Substitutions in a minibinder against a Fusarium Cyanovirin-N domain-containing protein

The target was a Cyanovirin-N domain-containing protein from Fusarium.

Target sequence: MKTTIFASAAATIIGFTSGTMANHCSWDFYEGPIFRKWLVIGSGVDDIPARCGGFWDGMNNKNFHGACGALTSTNCGKDKNGDMVINFTSLSGCNSGHVESAWWEATKNKFGAIKCK

Starting binder sequence: MTIDEMLEELVRYYDENPDASREEIREALDEFLEAADRKYLEQHIALIGMVAVKTKNKFAKKVVAEKGLEILPDADGSEELKKKIRDFLEKMIN

Folding the sequences together gives this model.
């Protein structure tokens, strides 16, 4: 049984749908309504170190008036599956629109947008 | 040194020094905020809030929350958000 190994897998050279899974963005409140803890995952992203830097730069966009500029518990890098993973904690005034915009600027829309929920 | 590393060091300092005076607590906080070098007061409040959340030193938590309440009136942000922040910080002071 094992081994499925086989062909079936091959049949779907579709790049294995896992590699085409939609990007992910979610947040939860942390310590009541004051903070949000965020998770962003991007599939198929190239040049992850540069995209990480661009994402942090985008979070400091002057048009956000500092709403997302004091991030803590930050991480951005490649995980075991090769996906880009971003974690951080923000004040709750940092909202989904800000994070979605920072992602768009970091990736130039090359790897799909994120929609945070 | 990153903001995360500086914040962890400040929390460790407070946790390891339960007898620190109000003045020592404020001085360390002010040094941290100066090193973080953030332009907007709401960014300072975010950092202050996180220090207050993470430290186990109840007196330091109170003193740090008092600093947040001191600067909150001048910070940018909707009044709805600022009211939530004020309520949060006030609970830490009791």
């Amino acid at each position: 049984m094992k081994t499925t190994i086989f062909a079936s897998a091959a049949a779907t050279i579709i790049g294995f749908t896992s590699g085409t899974m939609a990007n992910h963005c979610s947040w939860d409140f942390y310590e009541g309504p004051i903070f949000r803890k965020w998770l962003v995952i991007g599939s198929g992203v190239d040049d992850i170190p540069a995209r990480c830097g661009g994402f942090w730069d985008g979070m400091n966009n002057k048009n956000f008036h500092g709403a997302c500029g004091a991030l803590t518990s930050t991480n951005c890098g490649k995980d075991k599956n090769g996906d880009m993973v971003i974690n951080f904690t923000s004040l709750s005034g940092c909202n989904s629109g800000h994070v979605e915009s920072a992602w768009w600027e970091a990736t130039k829309n090359k790897f799909g947008a994120i929609k945070c929920k | 040194m990153t903001i995360d590393e500086m914040l962890e060091e400040l929390v460790r300092y407070y946790d390891e020094n339960p007898d620190a005076s109000r003045e020592e607590i404020r001085e360390a906080l002010d040094e941290f905020l100066e090193a973080a070098d953030r332009k907007y007061l709401e960014q300072h409040i975010a950092l202050i809030g996180m220090v207050a959340v993470k430290t186990k030193n109840k007196f330091a938590k109170k003193v740090v929350a008092e600093k947040g309440l001191e600067i909150l009136p001048d910070a940018d942000g909707s009044e709805e958000l600022k009211k939530k922040i004020r309520d949060f910080l006030e609970k830490m002071i009791n």

All structures and effects on binding described here came from a structure prediction model, and none was measured in a laboratory.

The first variant, G49E in helix 3 of the binder, was disfavored by the calculation relative to the starting design. The glycine had only grazed target F35, and with glutamate in its place the binder could not be positioned with confidence. A charged side chain probably fitted poorly so near an aromatic ring, where glycine had needed almost no room. The starting design remained the incumbent.

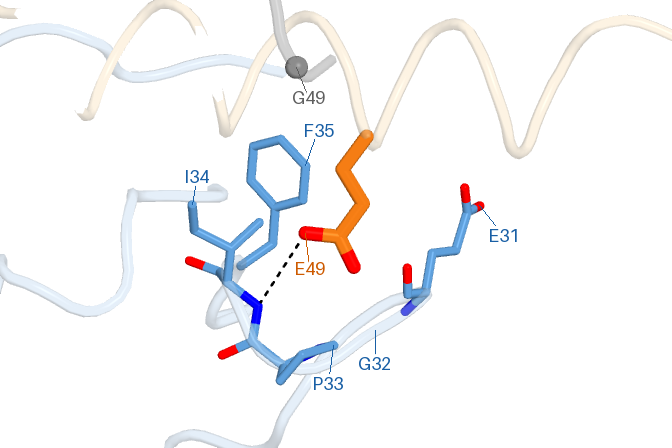
G49E is shown near target E31, P33, I34 and F35, with the old residue in gray, the new side chain in orange and the target residues in blue. The close-ups each come from a single predicted structure, whose polar contacts are dashed; some don't hold up in repeat predictions, and the text doesn't count them.

With K84S, in binder helix 5, predicted affinity increased. The lysine had rested against target P33, whereas the serine only brushed P33 and I34. Since the gain came with lighter contact, the likely benefit was the removal of a long, charged side chain from beside a nonpolar loop. This variant became the incumbent, and S84 was carried forward.

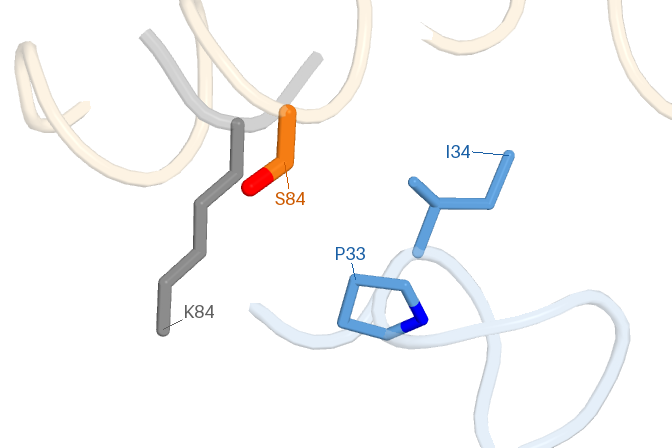
K84S is shown beside target P33 and I34.

The substitution Q43T in helix 3 made the binder less likely to bind, by the model. The glutamine had lain along target loop residues G66, G69 and A70; no reliable arrangement emerged for the threonine variant. Glycine and alanine leave a shallow surface, which the shorter, branched threonine may have been unable to span. Q43 was kept.

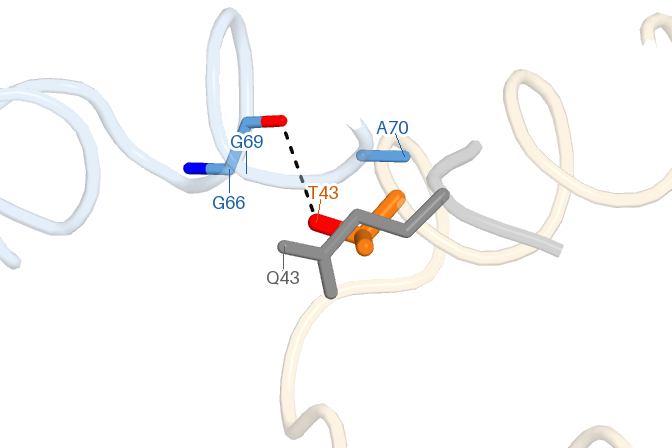
Q43T is shown with target G66, G69 and A70.

F88Y, in binder helix 5, was strongly disfavored by the calculation. The phenylalanine had made a hydrophobic contact with target I34, and the placement of the variant was uncertain. Tyrosine differs only by a hydroxyl group, so the site appeared to tolerate either its added length or its polarity poorly.

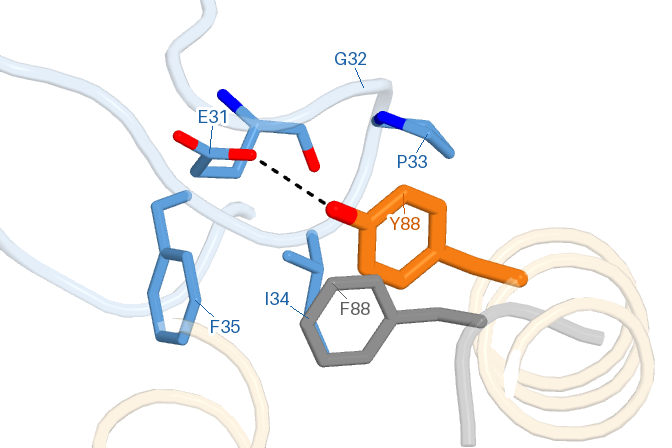
F88Y is shown against the target segment from E31 to F35.

Predicted affinity decreased sharply with A46V in binder helix 3. The alanine methyl group had sat against target L91, and the valine variant yielded no trustworthy complex. Both residues are nonpolar, which suggested a problem of shape: two more methyl groups could have held the helix away from the target strand. Valine is also a poorer helix former than alanine.

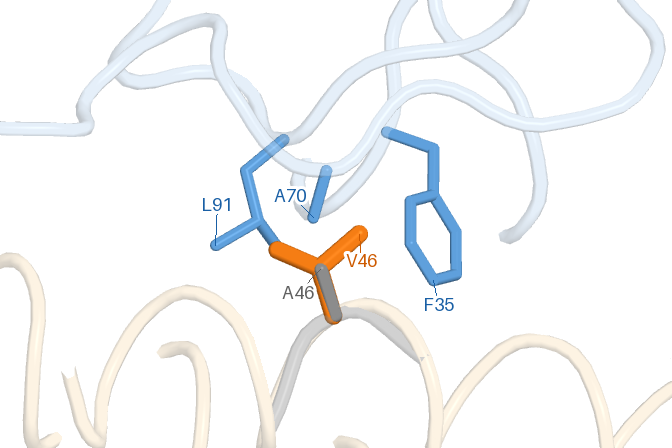
The A46V variant is laid onto the earlier design's pose, near target F35, A70 and L91.

One helical turn farther along, M50I left the binder much less likely to bind, by the model. The methionine had touched target Y30, F35, T72 and T89, bridging residues far apart in sequence, while the isoleucine's contacts could not be established. Methionine is flexible, and its polarizable sulfur suits aromatic neighbors. Isoleucine has a similar volume but branches near the backbone, and presumably could not reach into the same space.

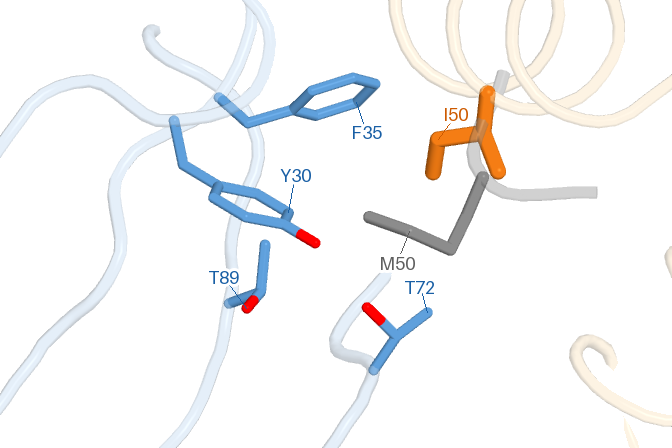
M50I is shown among target Y30, F35, T72 and T89.

The calculation strongly disfavored D4T in binder helix 1. The aspartate had nestled against target T72 and S73, forming hydrogen bonds to the backbone of S73 and T74 and to the T74 side chain. The variant had no dependable binding geometry. A carboxylate can accept several hydrogen bonds at once, and the lone hydroxyl of threonine was probably an inadequate replacement.

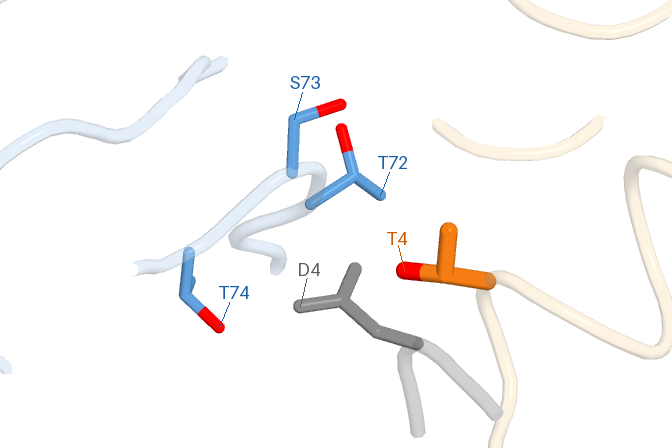
D4T is shown beside target T72, S73 and T74.

L81N, in binder helix 5, brought a large decrease in predicted affinity. The leucine had made only glancing contact with target S92 and G93, too little to explain the loss, and the model could not settle the asparagine variant on the target. One possibility was that the leucine helped hold the binder's own helices together, a role for which a small polar amide is ill suited.

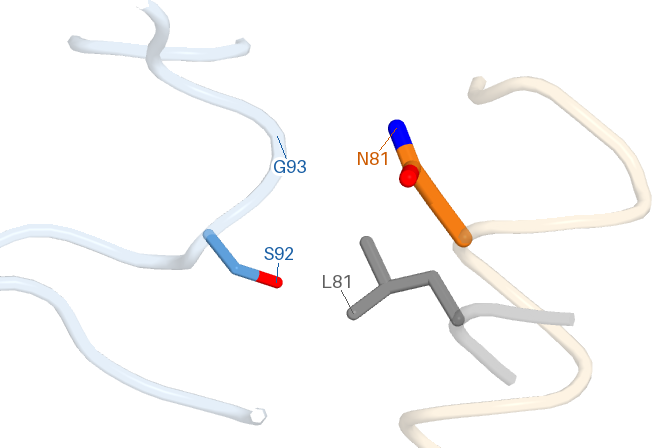
L81N is shown near target S92 and G93.

A second substitution at binder position 88, F88W, was disfavored by the calculation. The phenylalanine's contact with target I34 gave way to a complex too uncertain to interpret. Tryptophan, like tyrosine, is aromatic but larger than phenylalanine and carries a polar group. Together the two variants suggested that an aromatic ring was not sufficient, and that a compact, wholly nonpolar one fitted better.

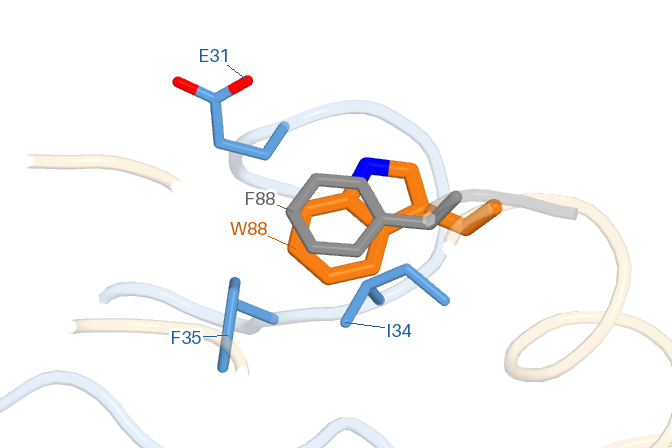
F88W is shown with target E31, I34 and F35.

The D4M variant was far less likely to bind, by the model. The aspartate's hydrogen bonds to target S73 and T74 could not be reproduced by a methionine side chain, and no convincing alternative arrangement appeared. With both a small polar residue and a long nonpolar one faring badly, this target loop seemed to call for the carboxylate itself.

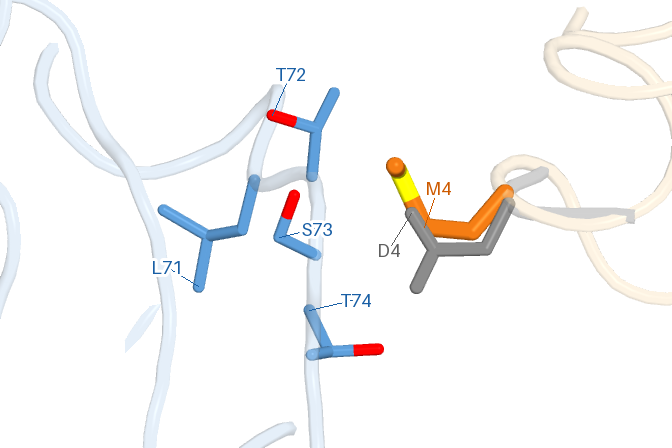
The D4M variant is laid onto the earlier design's pose, beside target L71, T72, S73 and T74.

For V53Y in binder helix 3, predicted affinity decreased steeply. The valine had leaned on target E31, in what must have been a van der Waals contact, since its side chain cannot form hydrogen bonds. The tyrosine variant was not reliably placed. Its much larger ring may have been too bulky for the space beside that target loop.

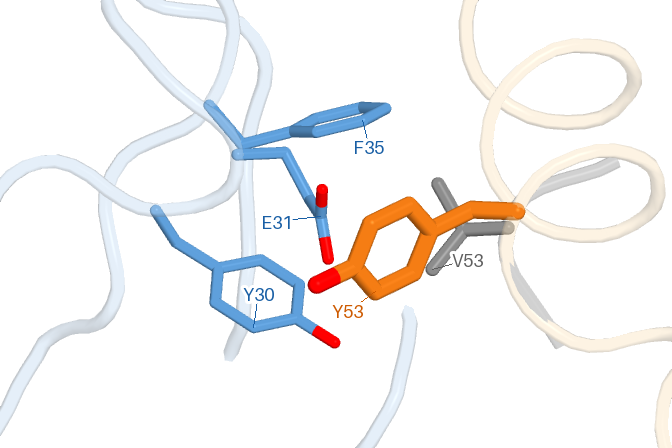
The V53Y variant is laid onto the earlier design's pose, near target Y30, E31 and F35.

G49Y was heavily disfavored by the calculation. The binder's glycine had lain just within reach of target F35, but tyrosine gave no well-defined complex in which the rings could be seen to pair. An acidic and an aromatic side chain had now both been rejected here. The simplest inference was that helix 3 approached the target too closely to admit a sizable side chain.

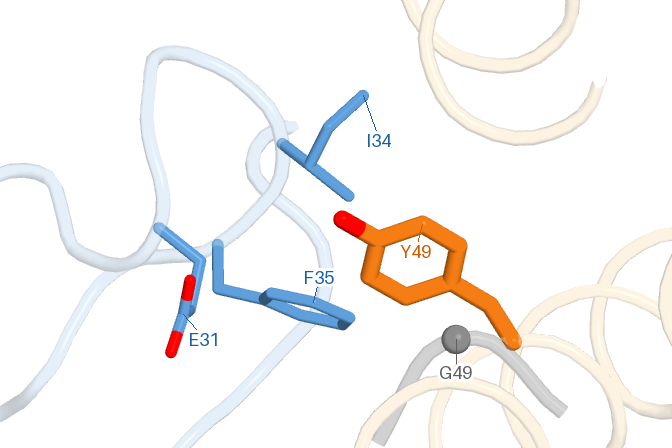
G49Y is shown with target E31, I34 and F35.

K54Q, also in binder helix 3, decreased predicted affinity greatly. The lysine had merely skimmed target S73, and the glutamine's position at the interface remained unresolved. So slight a contact did not account for the result. Glutamine is fairly long and polar but neutral, so the lost positive charge may have mattered, possibly within the binder itself.

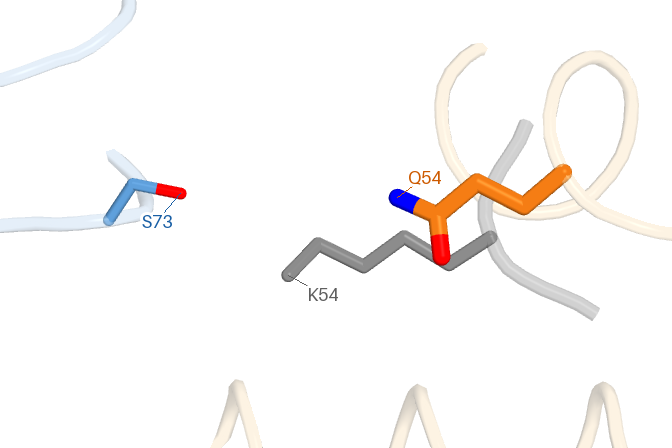
K54Q is shown beside target S73.

By the model, the binder was much less likely to bind after V53N. The valine's contact with target E31 was not succeeded by any credible interaction, although an amide could in principle donate a hydrogen bond to glutamate. Asparagine is close to valine in size, so bulk alone could not explain both this variant and V53Y. The position appeared to favor a side chain that was both compact and nonpolar.

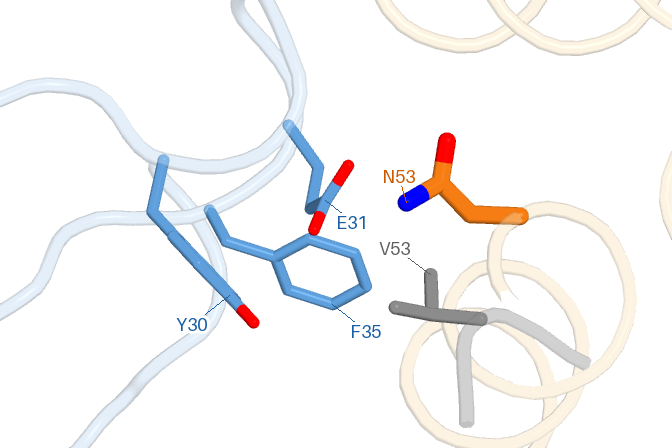
V53N is shown near target Y30, E31 and F35.

The K54A variant was strongly disfavored by the calculation. It removed most of the side chain that had brushed target S73, and its mode of binding was left in doubt. Alanine suits helices well, making a loss of helical tendency an unlikely cause. As with K54Q, the charge or full reach of lysine may have been needed, though the target contacts did not show why.

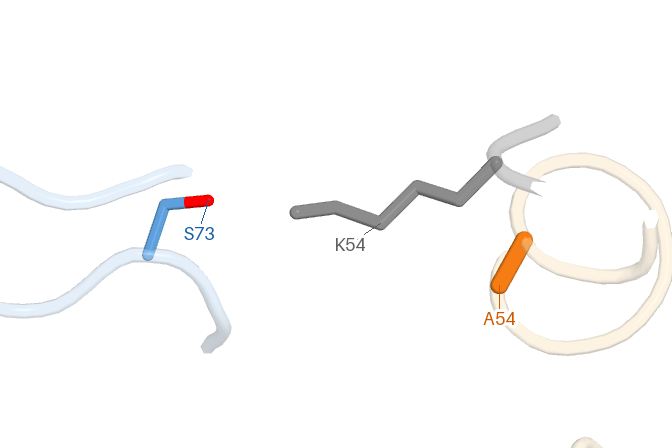
K54A is shown beside target S73.

With R38Y, in a binder loop, predicted affinity increased substantially. The arginine had formed a hydrogen bond to the backbone of target G69, whereas the tyrosine lay against target A70. A flat ring covering the alanine methyl group was plausibly worth more than a hydrogen bond that required a flexible, well-hydrated side chain to stay still. The variant, carrying both Y38 and S84, became the incumbent.

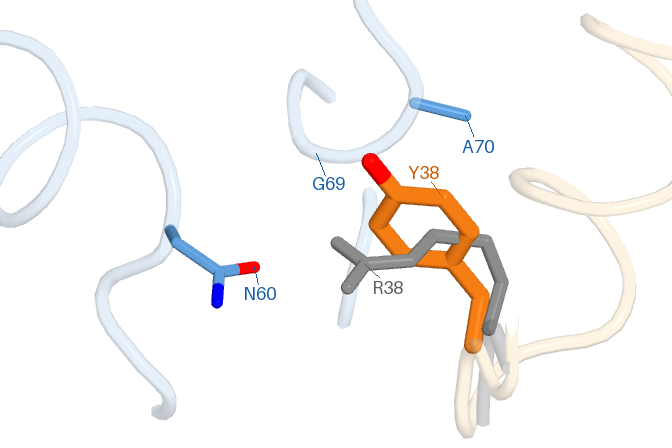
R38Y is shown with target N60, G69 and A70.

Y38G was disfavored by the calculation relative to this new incumbent. Where the tyrosine had covered target A70, the glycine made no consistent contact with the target. This supported the inference that the ring contributed something of its own, although glycine may also have loosened the binder loop. Y38 was retained.

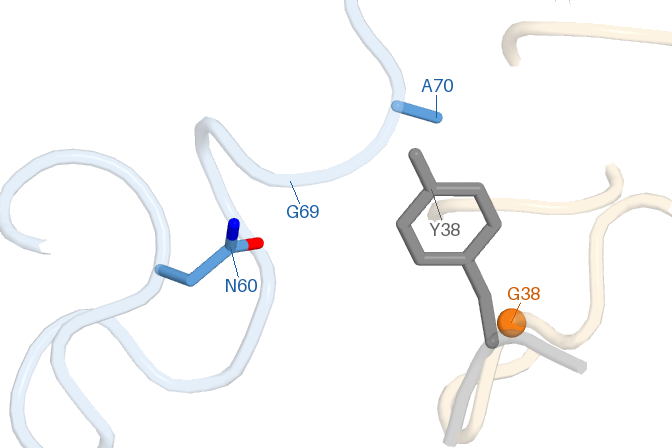
Y38G is shown with target N60, G69 and A70.

The substitution E42S in binder helix 3 was strongly favored by the calculation. The glutamate had been in marginal contact with target H65, G66 and L91, while the serine formed a hydrogen bond to the backbone of G66. A short hydroxyl side chain probably suited the accessible main chain of that glycine, and removing a charge from beside the nonpolar L91 may also have helped. S42 was kept.

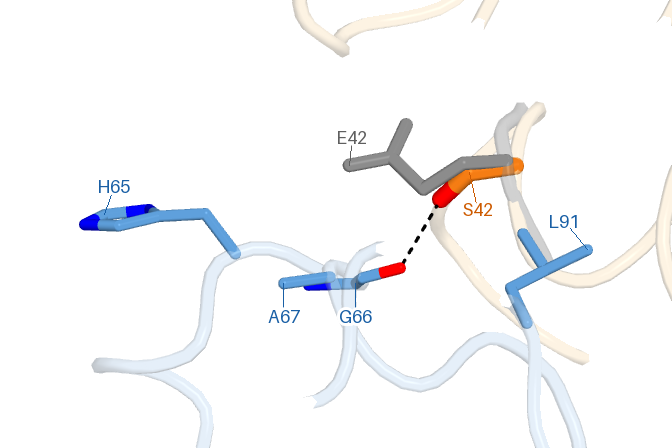
E42S is shown among target H65, G66, A67 and L91.

The best design overall combined R38Y, E42S and K84S, and by the model it was far more likely to bind than the starting design. Its interface was predicted with confidence.

Final binder sequence: MTIDEMLEELVRYYDENPDASREEIREALDEFLEAADYKYLSQHIALIGMVAVKTKNKFAKKVVAEKGLEILPDADGSEELKKSIRDFLEKMIN

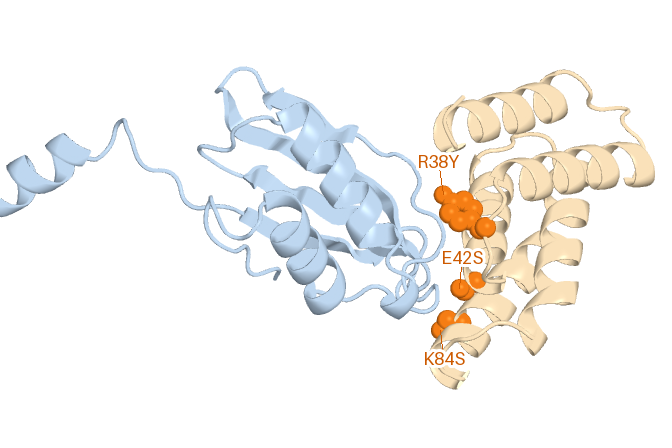
The whole final complex is shown with the target in pale blue, the binder in pale orange and the side chains that differ from the start as orange spheres.

Taken together, the predictions favored a binder whose helix 3 fitted closely against the target. They preferred a flexible methionine at binder position 50 among target Y30, F35, T72 and T89, with very small residues nearby: alanine at 46 against target G69 and L91, and glycine at 49 near target F35. Compact, nonpolar valine was preferred at 53 against target E31. From the other helices, the calculation favored the carboxylate of binder D4 for hydrogen bonds to target S73 and T74, the plain ring of binder F88 on target I34, and serine over lysine at 84.

Along the target loop from H65 to A70, the predictions favored an aromatic ring at binder position 38, a short hydrogen-bonding side chain at 42 and the reach of glutamine at 43. Binder Y40 also lay against target H65 and G66 and formed a hydrogen bond to the backbone of target K62, while binder L47 and I85 met target A70 and I34, respectively; these three positions were never varied.

The changes to avoid, by the model, were added bulk at binder positions 46 and 49, branching near the backbone at 43 and 50, larger or more polar side chains at 53 and 88, and loss of the carboxylate at 4. The predictions also favored keeping binder K54 and L81, whose light contact with the target was a poor guide to their computed importance.